# Side-chain swaps in a nanobody against 7-carboxy-7-deazaguanine synthase

The target, 7-carboxy-7-deazaguanine synthase from Eubacteriales: MIFAGIQKSSLVDYPGLVSCVLFVPGCNYDCFYCHNRSLLTGPHEILDPNAVLAFLKKRTGLLDAVVVTGGEPTLQPDLTGTLLEFKSLGYRVKLDTNGSNPEAVSEVLKSGACSYFAVDYKAPSARYEEICGTGTDAAAVRETVELLLGSGAPFEVRTTVIPQLLESDLMQMAAELPAVPRWTLNRYRKPSPYKPCDEERICSVPWTQEQIAGFARKMASVQPNMNLAK

The starting nanobody: EVQLVESGGGLVQPGGSLTLSCAASGFTVSSYSMAWYRQAPGKKRELVAGIYKAGYTRYMDSVKGRFTISRDNAKNSVYLQMNSLRAEDTAVYYCARRDYDLSTGRYIIHWGQGTLVTVSS

Co-folded model of the target and the binder:
């Protein structure tokens, strides 16, 4: 499995645990607001896989968890085997995914490698291609959410509340998924770099945390387990 | 070379049962996500039940508890056991292989010919 970034410790990426965060290169989405755009295209440095494993072995007992995120981890064909290796070192494992590959998630589930999943739901179905790029499909993400619900595995849905999402969009998104055990709203912050053609959208005024809290209260009429990220 | 041949459709009374069969050739059913879809006249084709390569199953809400998808690797076949049939279950039922394309992030669906199920008194 290929990693292009590491955050050696985090208190926020796995709730309640101290984690290492590993970032994979490459994604099948082209979200205009992506904070990991350097991971999507172009040359990037690849971490030495032996150095990653050596780091994790050395930190056993100091770190509780490994979070695998970045671009899209489900693009990596050896994902399940790699997650099992981290579990065998004694780590709890979290998988972050855009949810576009329910087949890969089903394999990870069967393996028992992951303790927690985060699935991004980024826009109402009708606006998915606008926000995430041509060819993207909210139906696959909905399928991944349904799979996780039926399995009983702990997971959350995450949404970055970009300026382009109105309250009516968020209410539509809340209605489009079944009730989930946790739905986290994240505050938008301006990414760098970004595509020049996206500058107008990127530079739009963000919703305030107070406005996002109001959105969460409204969504709670349909989704009972809303959460605000700090 | 991928072929899916459905059988077992027919006329049944409400409350009755049917077993649909799908014989696959040109691939191994356990190596792919397999599904049953249905299409009633004038309606869109909809997923009824799926079984992932890993063995997890899913069902549309209206059939949960009544329908069961399964596969038999020795016979290279997929089944849909349909119990407690209702008039609204009347449709052409299609076996499908769902092939996830990593490069596009989408499923490519290979369809069978379909088998008609009619539920009427």
């Amino acid at each position: 499995m290929i990693f292009a970034g590491i955050q050696k410790s985090s208190l926020v990426d796995y709730p309640g645990l101290v984690s290492c965060v590993l970032f994979v290169p490459g994604c099948n989405y082209d979200c205009f607001y992506c904070h990991n755009r350097s991971l999507l295209t172009g040359p990037h440095e690849i971490l030495d896989p032996n150095a990653v494993l050596a780091f994790l072995k050395k930190r056993t007992g100091l770190l509780d968890a490994v979070v695998v995120t970045g671009g899209e981890p489900t693009l990596q064909p050896d994902l399940t085997g790699t997650l099992l290796e981290f579990k065998s070192l004694g780590y709890r494992v979290k998988l972050d995914t855009n949810g576009s590959n329910p087949e890969a998630v089903s394999e990870v589930l069967k393996s028992g490698a992951c303790s927690y999943f985060a699935v991004d739901y980024k826009a109402p179905s009708a606006r998915y291609e606008e926000i995430c790029g041509t060819g993207t499909d909210a139906a696959a993400v909905r399928e991944t959410v349904e799979l996780l619900l039926g399995s009983g595995a702990p997971f959350e849905v995450r949404t970055t509340v970009i300026p382009q999402l109105l309250e009516s969009d968020l209410m539509q998104m809340a209605a489009e998924l079944p009730a989930v055990p946790r739905w986290t709203l994240n505050r938008y912050r301006k990414p760098s770099p970004y595509k020049p053609c996206d500058e107008e959208r990127i530079c739009s005024v963000p919703w305030t945390q107070e406005q996002i809290a109001g959105f969460a209260r409204k969504m709670a009429s349909v989704q009972p387990n809303m959460n605000l990220a700090k | 070379e991928v072929q899916l041949v459905e059988s077992g459709g027919g006329l049944v009374q409400p409350g009755g049962s049917l077993t649909l069969s799908c014989a696959a050739s040109g691939f191994t059913v356990s190596s792919y996500s397999m599904a049953w879809y249905r299409q009633a006249p004038g309606k869109k084709r909809e997923l009824v039940a799926g079984i992932y390569k890993a063995g997890y199953t899913r069902y549309m809400d209206s059939v949960k508890g009544r329908f069961t998808i399964s596969r038999d690797n020795a016979k290279n076949s997929v089944y849909l056991q349909m119990n407690s049939l209702r008039a609204e279950d009347t449709a052409v039922y299609y076996c499908a292989r769902r092939d996830y394309d990593l490069s596009t992030g989408r499923y490519i669906i290979h369809w069978g010919q379909g088998t008609l199920v009619t539920v009427s008194s």

The site centers on two target helices, one bearing Pro102, Glu103, Ser106 and Lys110, the other Glu143, Glu146 and Leu147. Around them lie the target's Leu75 and its loops at Ser100 and Gly135. Numbering is sequential along each chain and follows no antibody scheme.

All structures and binding effects here are computed rather than measured, and may be mistaken. Each variant is compared with the template, the best design so far.

## 1. S33G

Binder Ser33, in CDR1, only grazes target Glu103. Does S33G leave predicted binding intact?

Yes, and it greatly improves it, so this variant becomes the template. Gly33 makes the same marginal contact, which leaves the gain unexplained. Removing the side chain may ease crowding or let nearby loops settle.

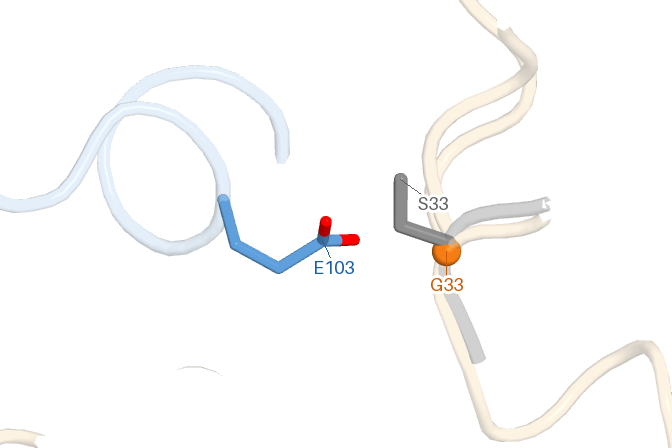
S33G beside target Glu103, with the old side chain gray, the new residue orange and the target's residues blue. The close-ups each come from a single predicted structure, whose polar contacts are dashed; only those that persist from model to model count as bonds in the text.

## 2. Y56I

Binder Tyr56, in CDR2, rests against target Ser106, Leu109, Lys110 and Leu147. Does Y56I cost us anything in binding?

No, predicted binding holds about level, and the template stays. Ile56 reaches only target Ser106 and Lys110, while binder Lys53 loses its salt bridge to target Glu107 and binder Ala54 leaves target Ser106. The lost contacts appear to contribute little.

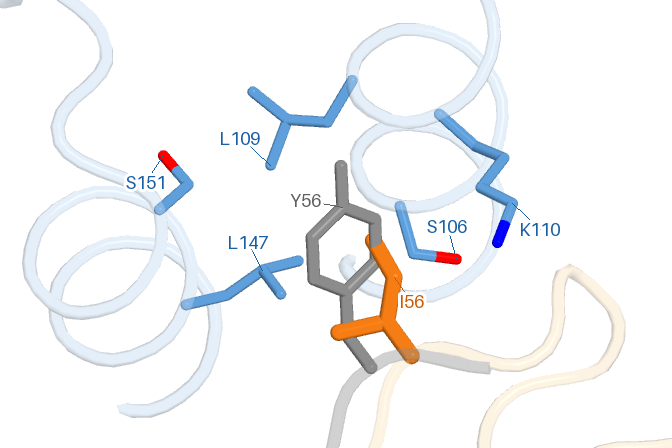
Y56I among target Ser106, Leu109, Lys110 and Leu147.

## 3. R106I

Binder Arg106, in CDR3, lies against target Gly135 and hydrogen-bonds to its backbone. Is binding up, down or flat after R106I?

Far down, in the prediction. No reliable bound arrangement emerges, so new contacts cannot be read. Isoleucine is shorter and its side chain donates no hydrogen bonds, which probably leaves this target loop unengaged.

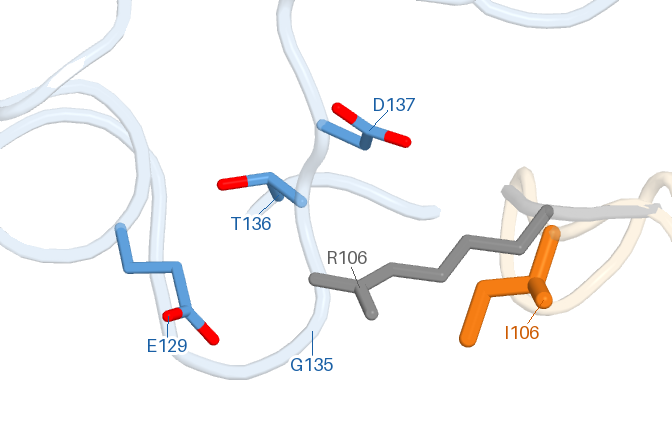
R106I overlaid on the template's pose, near target Glu129, Gly135 and Asp137.

## 4. Y52H

Binder Tyr52, in CDR2, nestles among target Pro102, Glu103, Ser106, Glu143 and Leu147, hydrogen-bonding to Glu143. Does Y52H make this a better binder?

No, it is predicted to make a much worse one, with no trustworthy placement on the target. Histidine's smaller, more polar ring probably cannot span both helices as tyrosine does.

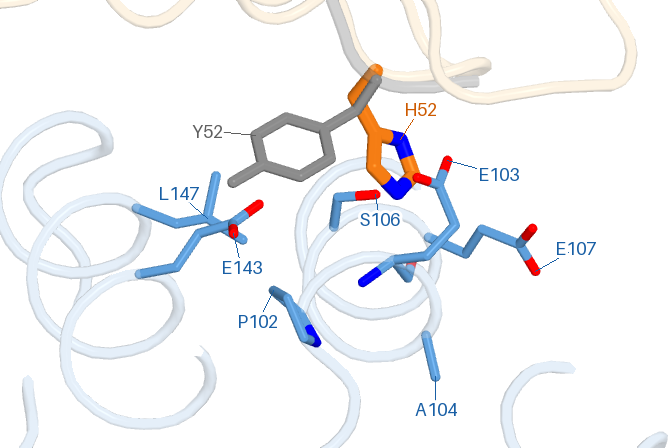
Y52H overlaid on the template's pose, among target Pro102, Glu103, Ser106, Glu143 and Leu147.

## 5. R98K

Binder Arg98, in CDR3, forms a salt bridge with target Glu143. What does R98K do to affinity?

It reduces predicted affinity, although Lys98 keeps the bridge. Binder Tyr100 loses its hydrogen bonds and packing with target Ser100, while binder Leu102 gains contact with target Pro77 and binder Tyr107 bonds to target Asn101. Charge alone seems insufficient: arginine's flat guanidinium group may also help position CDR3.

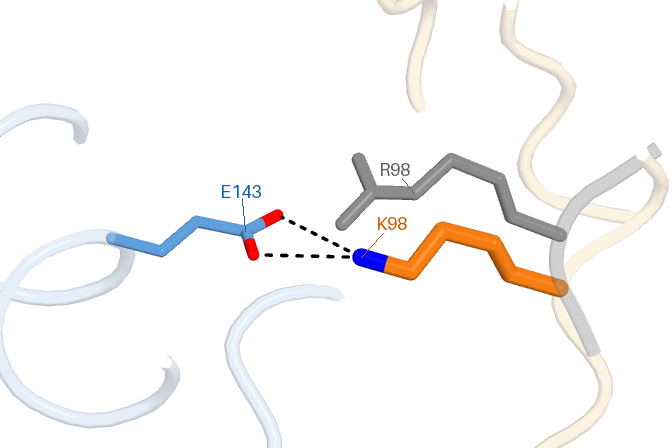
R98K opposite target Glu143.

## 6. R106E

Binder Arg106 holds the backbone of target Gly135 through a hydrogen bond. Does R106E leave binding intact?

No, it severely impairs predicted binding, and the complex is too uncertain to interpret. Glutamate's carboxylate cannot donate a hydrogen bond to a backbone carbonyl, and nearby target Glu129 and Asp137 may repel it.

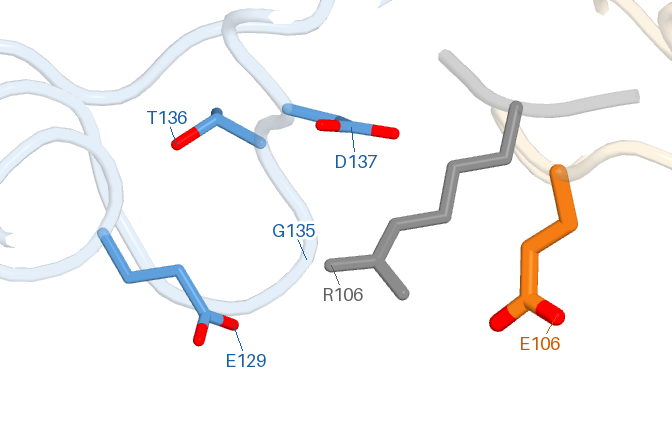
R106E overlaid on the template's pose, near target Glu129, Gly135 and Asp137.

## 7. Y100F

Binder Tyr100, in CDR3, sits against target Ser100 and Asn101, hydrogen-bonding to that serine's side chain and backbone. Does Y100F cost us any binding?

No, predicted binding improves, and Y100F joins S33G in the template. Phe100 gives up the hydrogen bonds, keeps both packing partners and adds target Leu75; binder Leu102 also reaches target Pro77. The extra nonpolar contact plausibly outweighs the bonds of a hydroxyl that must shed water to form them.

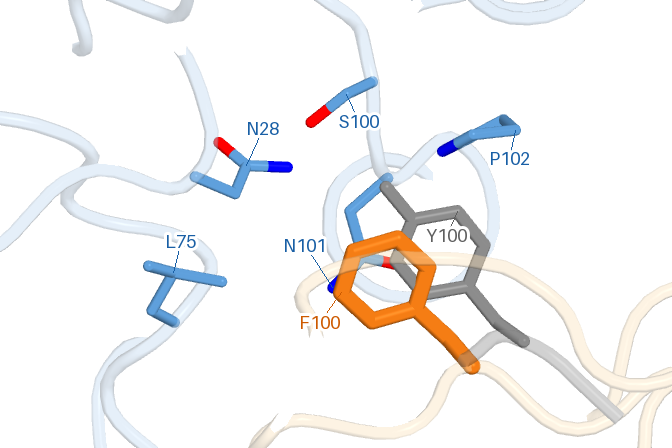
Y100F among target Leu75, Ser100 and Asn101.

## 8. A54D

Binder Ala54, in CDR2, tucks against target Ser106 and Lys110. Up, down or flat: where does A54D take binding?

Predicted binding goes down. Asp54 hydrogen-bonds to target Ser106, to the backbone of target Glu107 and, through its own backbone, to target Lys110. However, binder Tyr52 loses target Leu147, and binder Tyr56 loses target Ser106 and Leu109. Accommodating the larger, charged group seems to disturb its neighbors' packing.

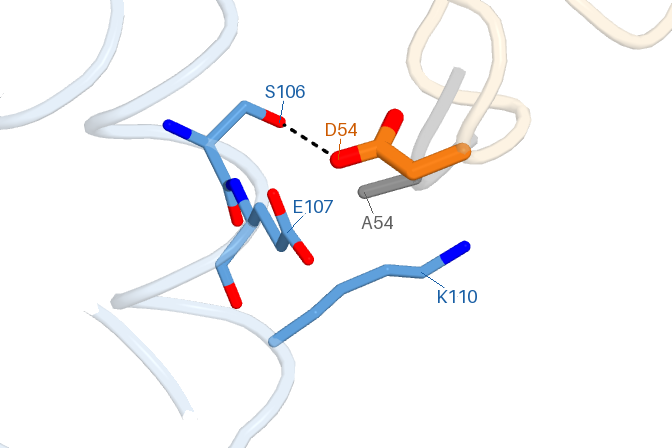
A54D beside target Ser106, Glu107 and Lys110.

## 9. Y56D

Binder Tyr56 covers target Ser106, Leu109, Lys110 and Leu147. Does Y56D make a better binder?

No, a worse one is predicted. Asp56 hydrogen-bonds to target Ser106, forms a salt bridge with target Lys110 and still touches target Leu147, while binder Ala54 loses target Ser106. Partly burying a charge beside leucine may cost more than the new bonds repay.

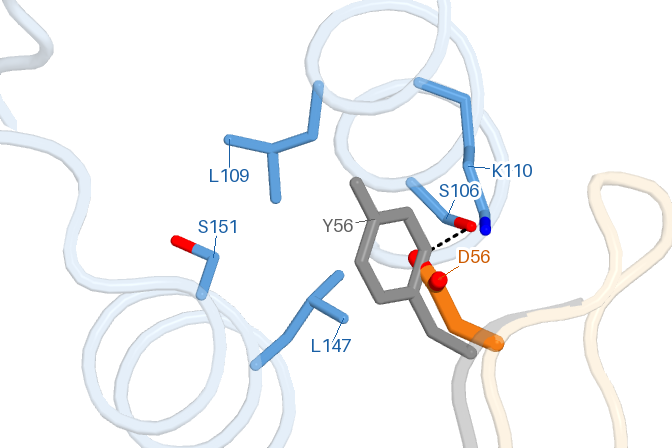
Y56D among target Ser106, Leu109, Lys110 and Leu147.

## 10. Y56T

Binder Tyr56 stretches from target Ser106, Leu109 and Lys110 across to Leu147. What does Y56T do to affinity?

It leaves predicted affinity about the same, and the template keeps tyrosine. Thr56 merely brushes target Ser106 and Leu147, and binder Ala54 again loses target Ser106. Together with isoleucine and aspartate, this suggests that losing the ring matters less than adding negative charge.

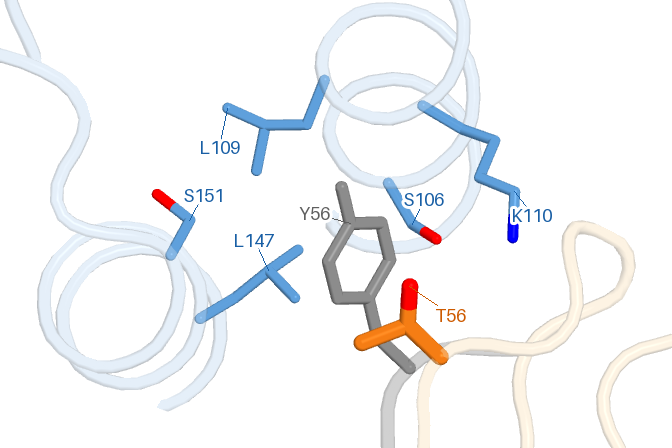
Y56T near target Ser106, Leu109, Lys110 and Leu147.

## 11. Y52L

Binder Tyr52 contacts both target helices and hydrogen-bonds to target Glu143. Does Y52L leave binding intact?

No, it impairs predicted binding. Leu52 keeps target Glu103, Ser106 and Leu147 but misses Pro102 and Glu143, and binder Tyr56 loses target Lys110. Target Glu103 gains a hydrogen bond with binder Gly33 and trades its bond with binder Tyr107 for packing. Leucine apparently replaces some of the ring's nonpolar surface but lacks its reach and hydroxyl.

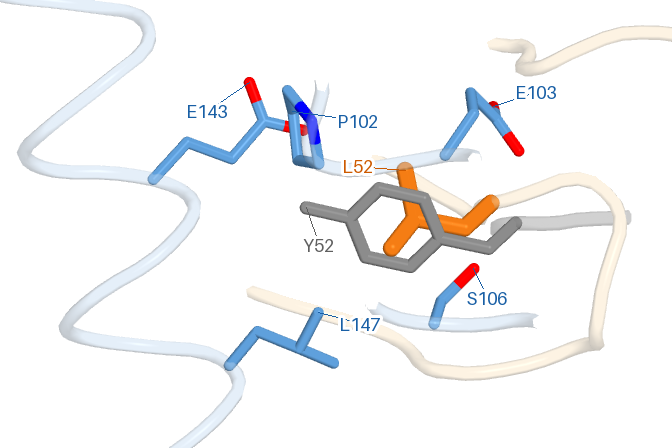
Y52L among target Pro102, Glu103, Ser106, Glu143 and Leu147.

## 12. R58K

Binder Arg58, in CDR2, leans on target Glu143 and forms salt bridges with it and target Glu146. Does R58K cost us anything?

Yes, predicted binding falls sharply, leaving no dependable model of the complex. Lysine keeps the charge, but its single amino group is probably less able to engage both carboxylates at once.

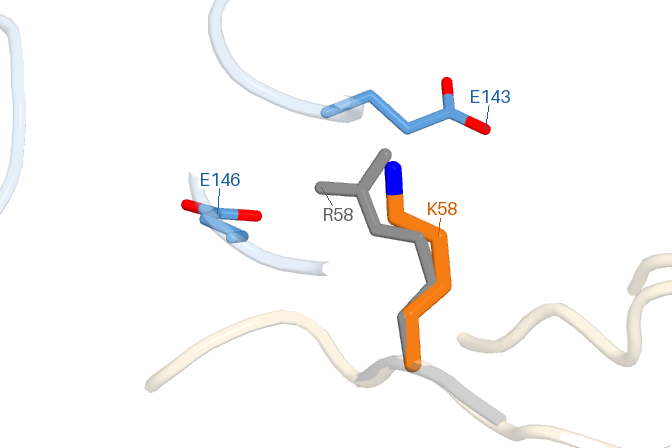
R58K overlaid on the template's pose, facing target Glu143 and Glu146.

## 13. Y107L

Binder Tyr107, in CDR3, rests on target Pro102 and hydrogen-bonds to the backbone of target Glu103. Is binding up, down or flat after Y107L?

Down, as computed. Leu107 finds no consistent partner. Binder Phe100 exchanges target Leu75 and Asn101 for Pro102 and Ala140, binder Leu102 leaves target Pro77, and binder Gly33 bonds to target Glu103. Tyrosine likely both grips the helix and steadies the rest of CDR3.

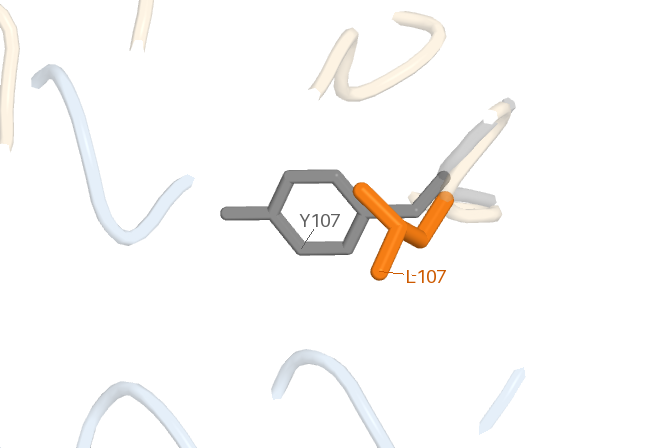
Y107L with the template overlaid on the new pose and no target residue close enough to draw.

## 14. R98Y

Binder Arg98 pairs its charge with target Glu143. Does R98Y make this a better binder?

No, the prediction is for a far worse one, whose position on the target is uncertain. Tyrosine cannot form the salt bridge that lysine preserves, and its rigid ring may also crowd the site.

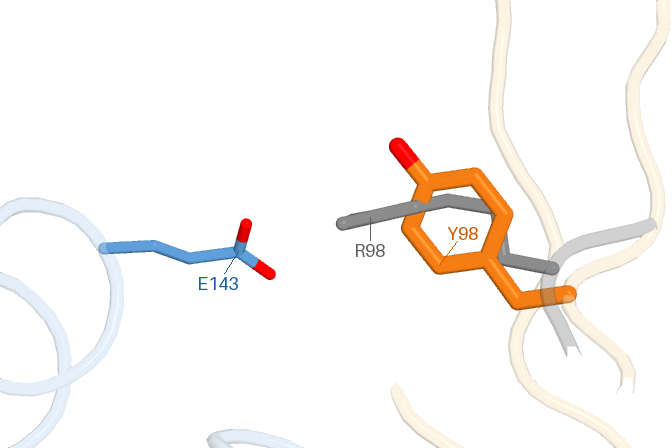
R98Y overlaid on the template's pose, opposite target Glu143.

## 15. R106I

With Y100F in the template, binder Arg106 lies on target Gly135 and hydrogen-bonds to the backbones of target Thr134 and Gly135. What does R106I do to affinity in this setting?

It greatly reduces predicted affinity, again without a credible bound arrangement. The added packing around binder Phe100 apparently cannot compensate for losing arginine's hold on the loop.

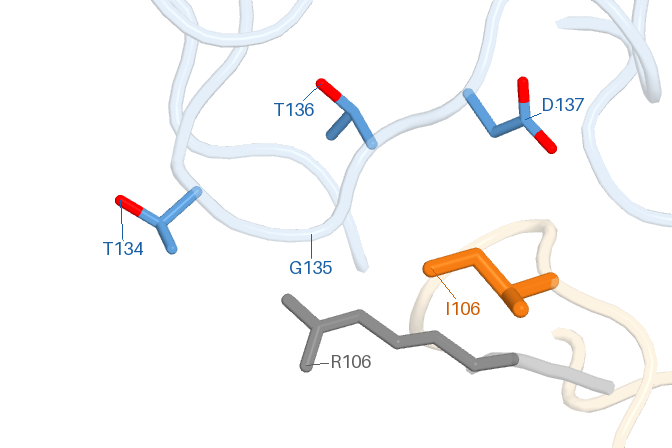
R106I overlaid on the template's pose, near target Thr134, Gly135, Thr136 and Asp137.

## 16. R106S

Binder Arg106 reaches the target backbone at Thr134 and Gly135. Does R106S, a swap to a small polar residue, leave binding intact?

No, predicted binding is much weaker. The nanobody shifts on the target, and its Ser106 makes no lasting contact. Serine can donate a hydrogen bond, so arginine's length, charge or both probably matter as well.

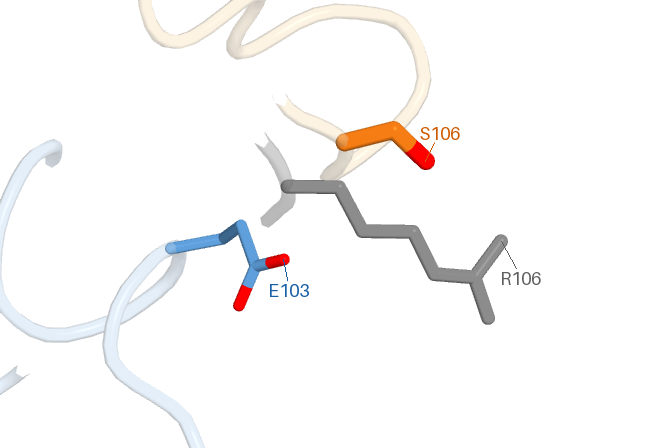
R106S with the template overlaid on the new pose and target Glu103 drawn.

## What this target wants from a binder

The best design overall carries S33G and Y100F: EVQLVESGGGLVQPGGSLTLSCAASGFTVSSYGMAWYRQAPGKKRELVAGIYKAGYTRYMDSVKGRFTISRDNAKNSVYLQMNSLRAEDTAVYYCARRDFDLSTGRYIIHWGQGTLVTVSS

Its predicted binding is far better than the starting nanobody's, and its interface is modelled with confidence.

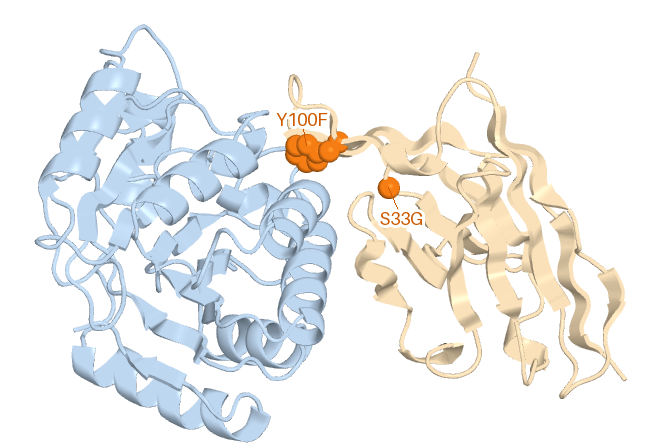
The whole final complex, with the target pale blue, the binder pale orange and the S33G and Y100F positions as orange spheres.

The predictions favor an interface built around target Glu143, met by binder Tyr52, Arg58 and Arg98, with Arg58 also engaging target Glu146. In CDR3, they favor Arg106 reaching the target backbone at Thr134 and Gly135, and Tyr107 resting on target Pro102. Phenylalanine is preferred to tyrosine at binder position 100, beside target Leu75. Glycine is strongly preferred to serine at binder position 33, though its contacts do not show why.

Binder position 56 is more forgiving, accepting tyrosine, isoleucine or threonine. The predictions discourage aspartate at binder positions 54 and 56, lysine in place of Arg58 or Arg98, tyrosine at 98, and the smaller replacements tried for Tyr52, Arg106 and Tyr107. On this surface, keeping a charge or adding a hydrogen bond does not guarantee good predicted binding; the side chain also needs to fit without upsetting its neighbors.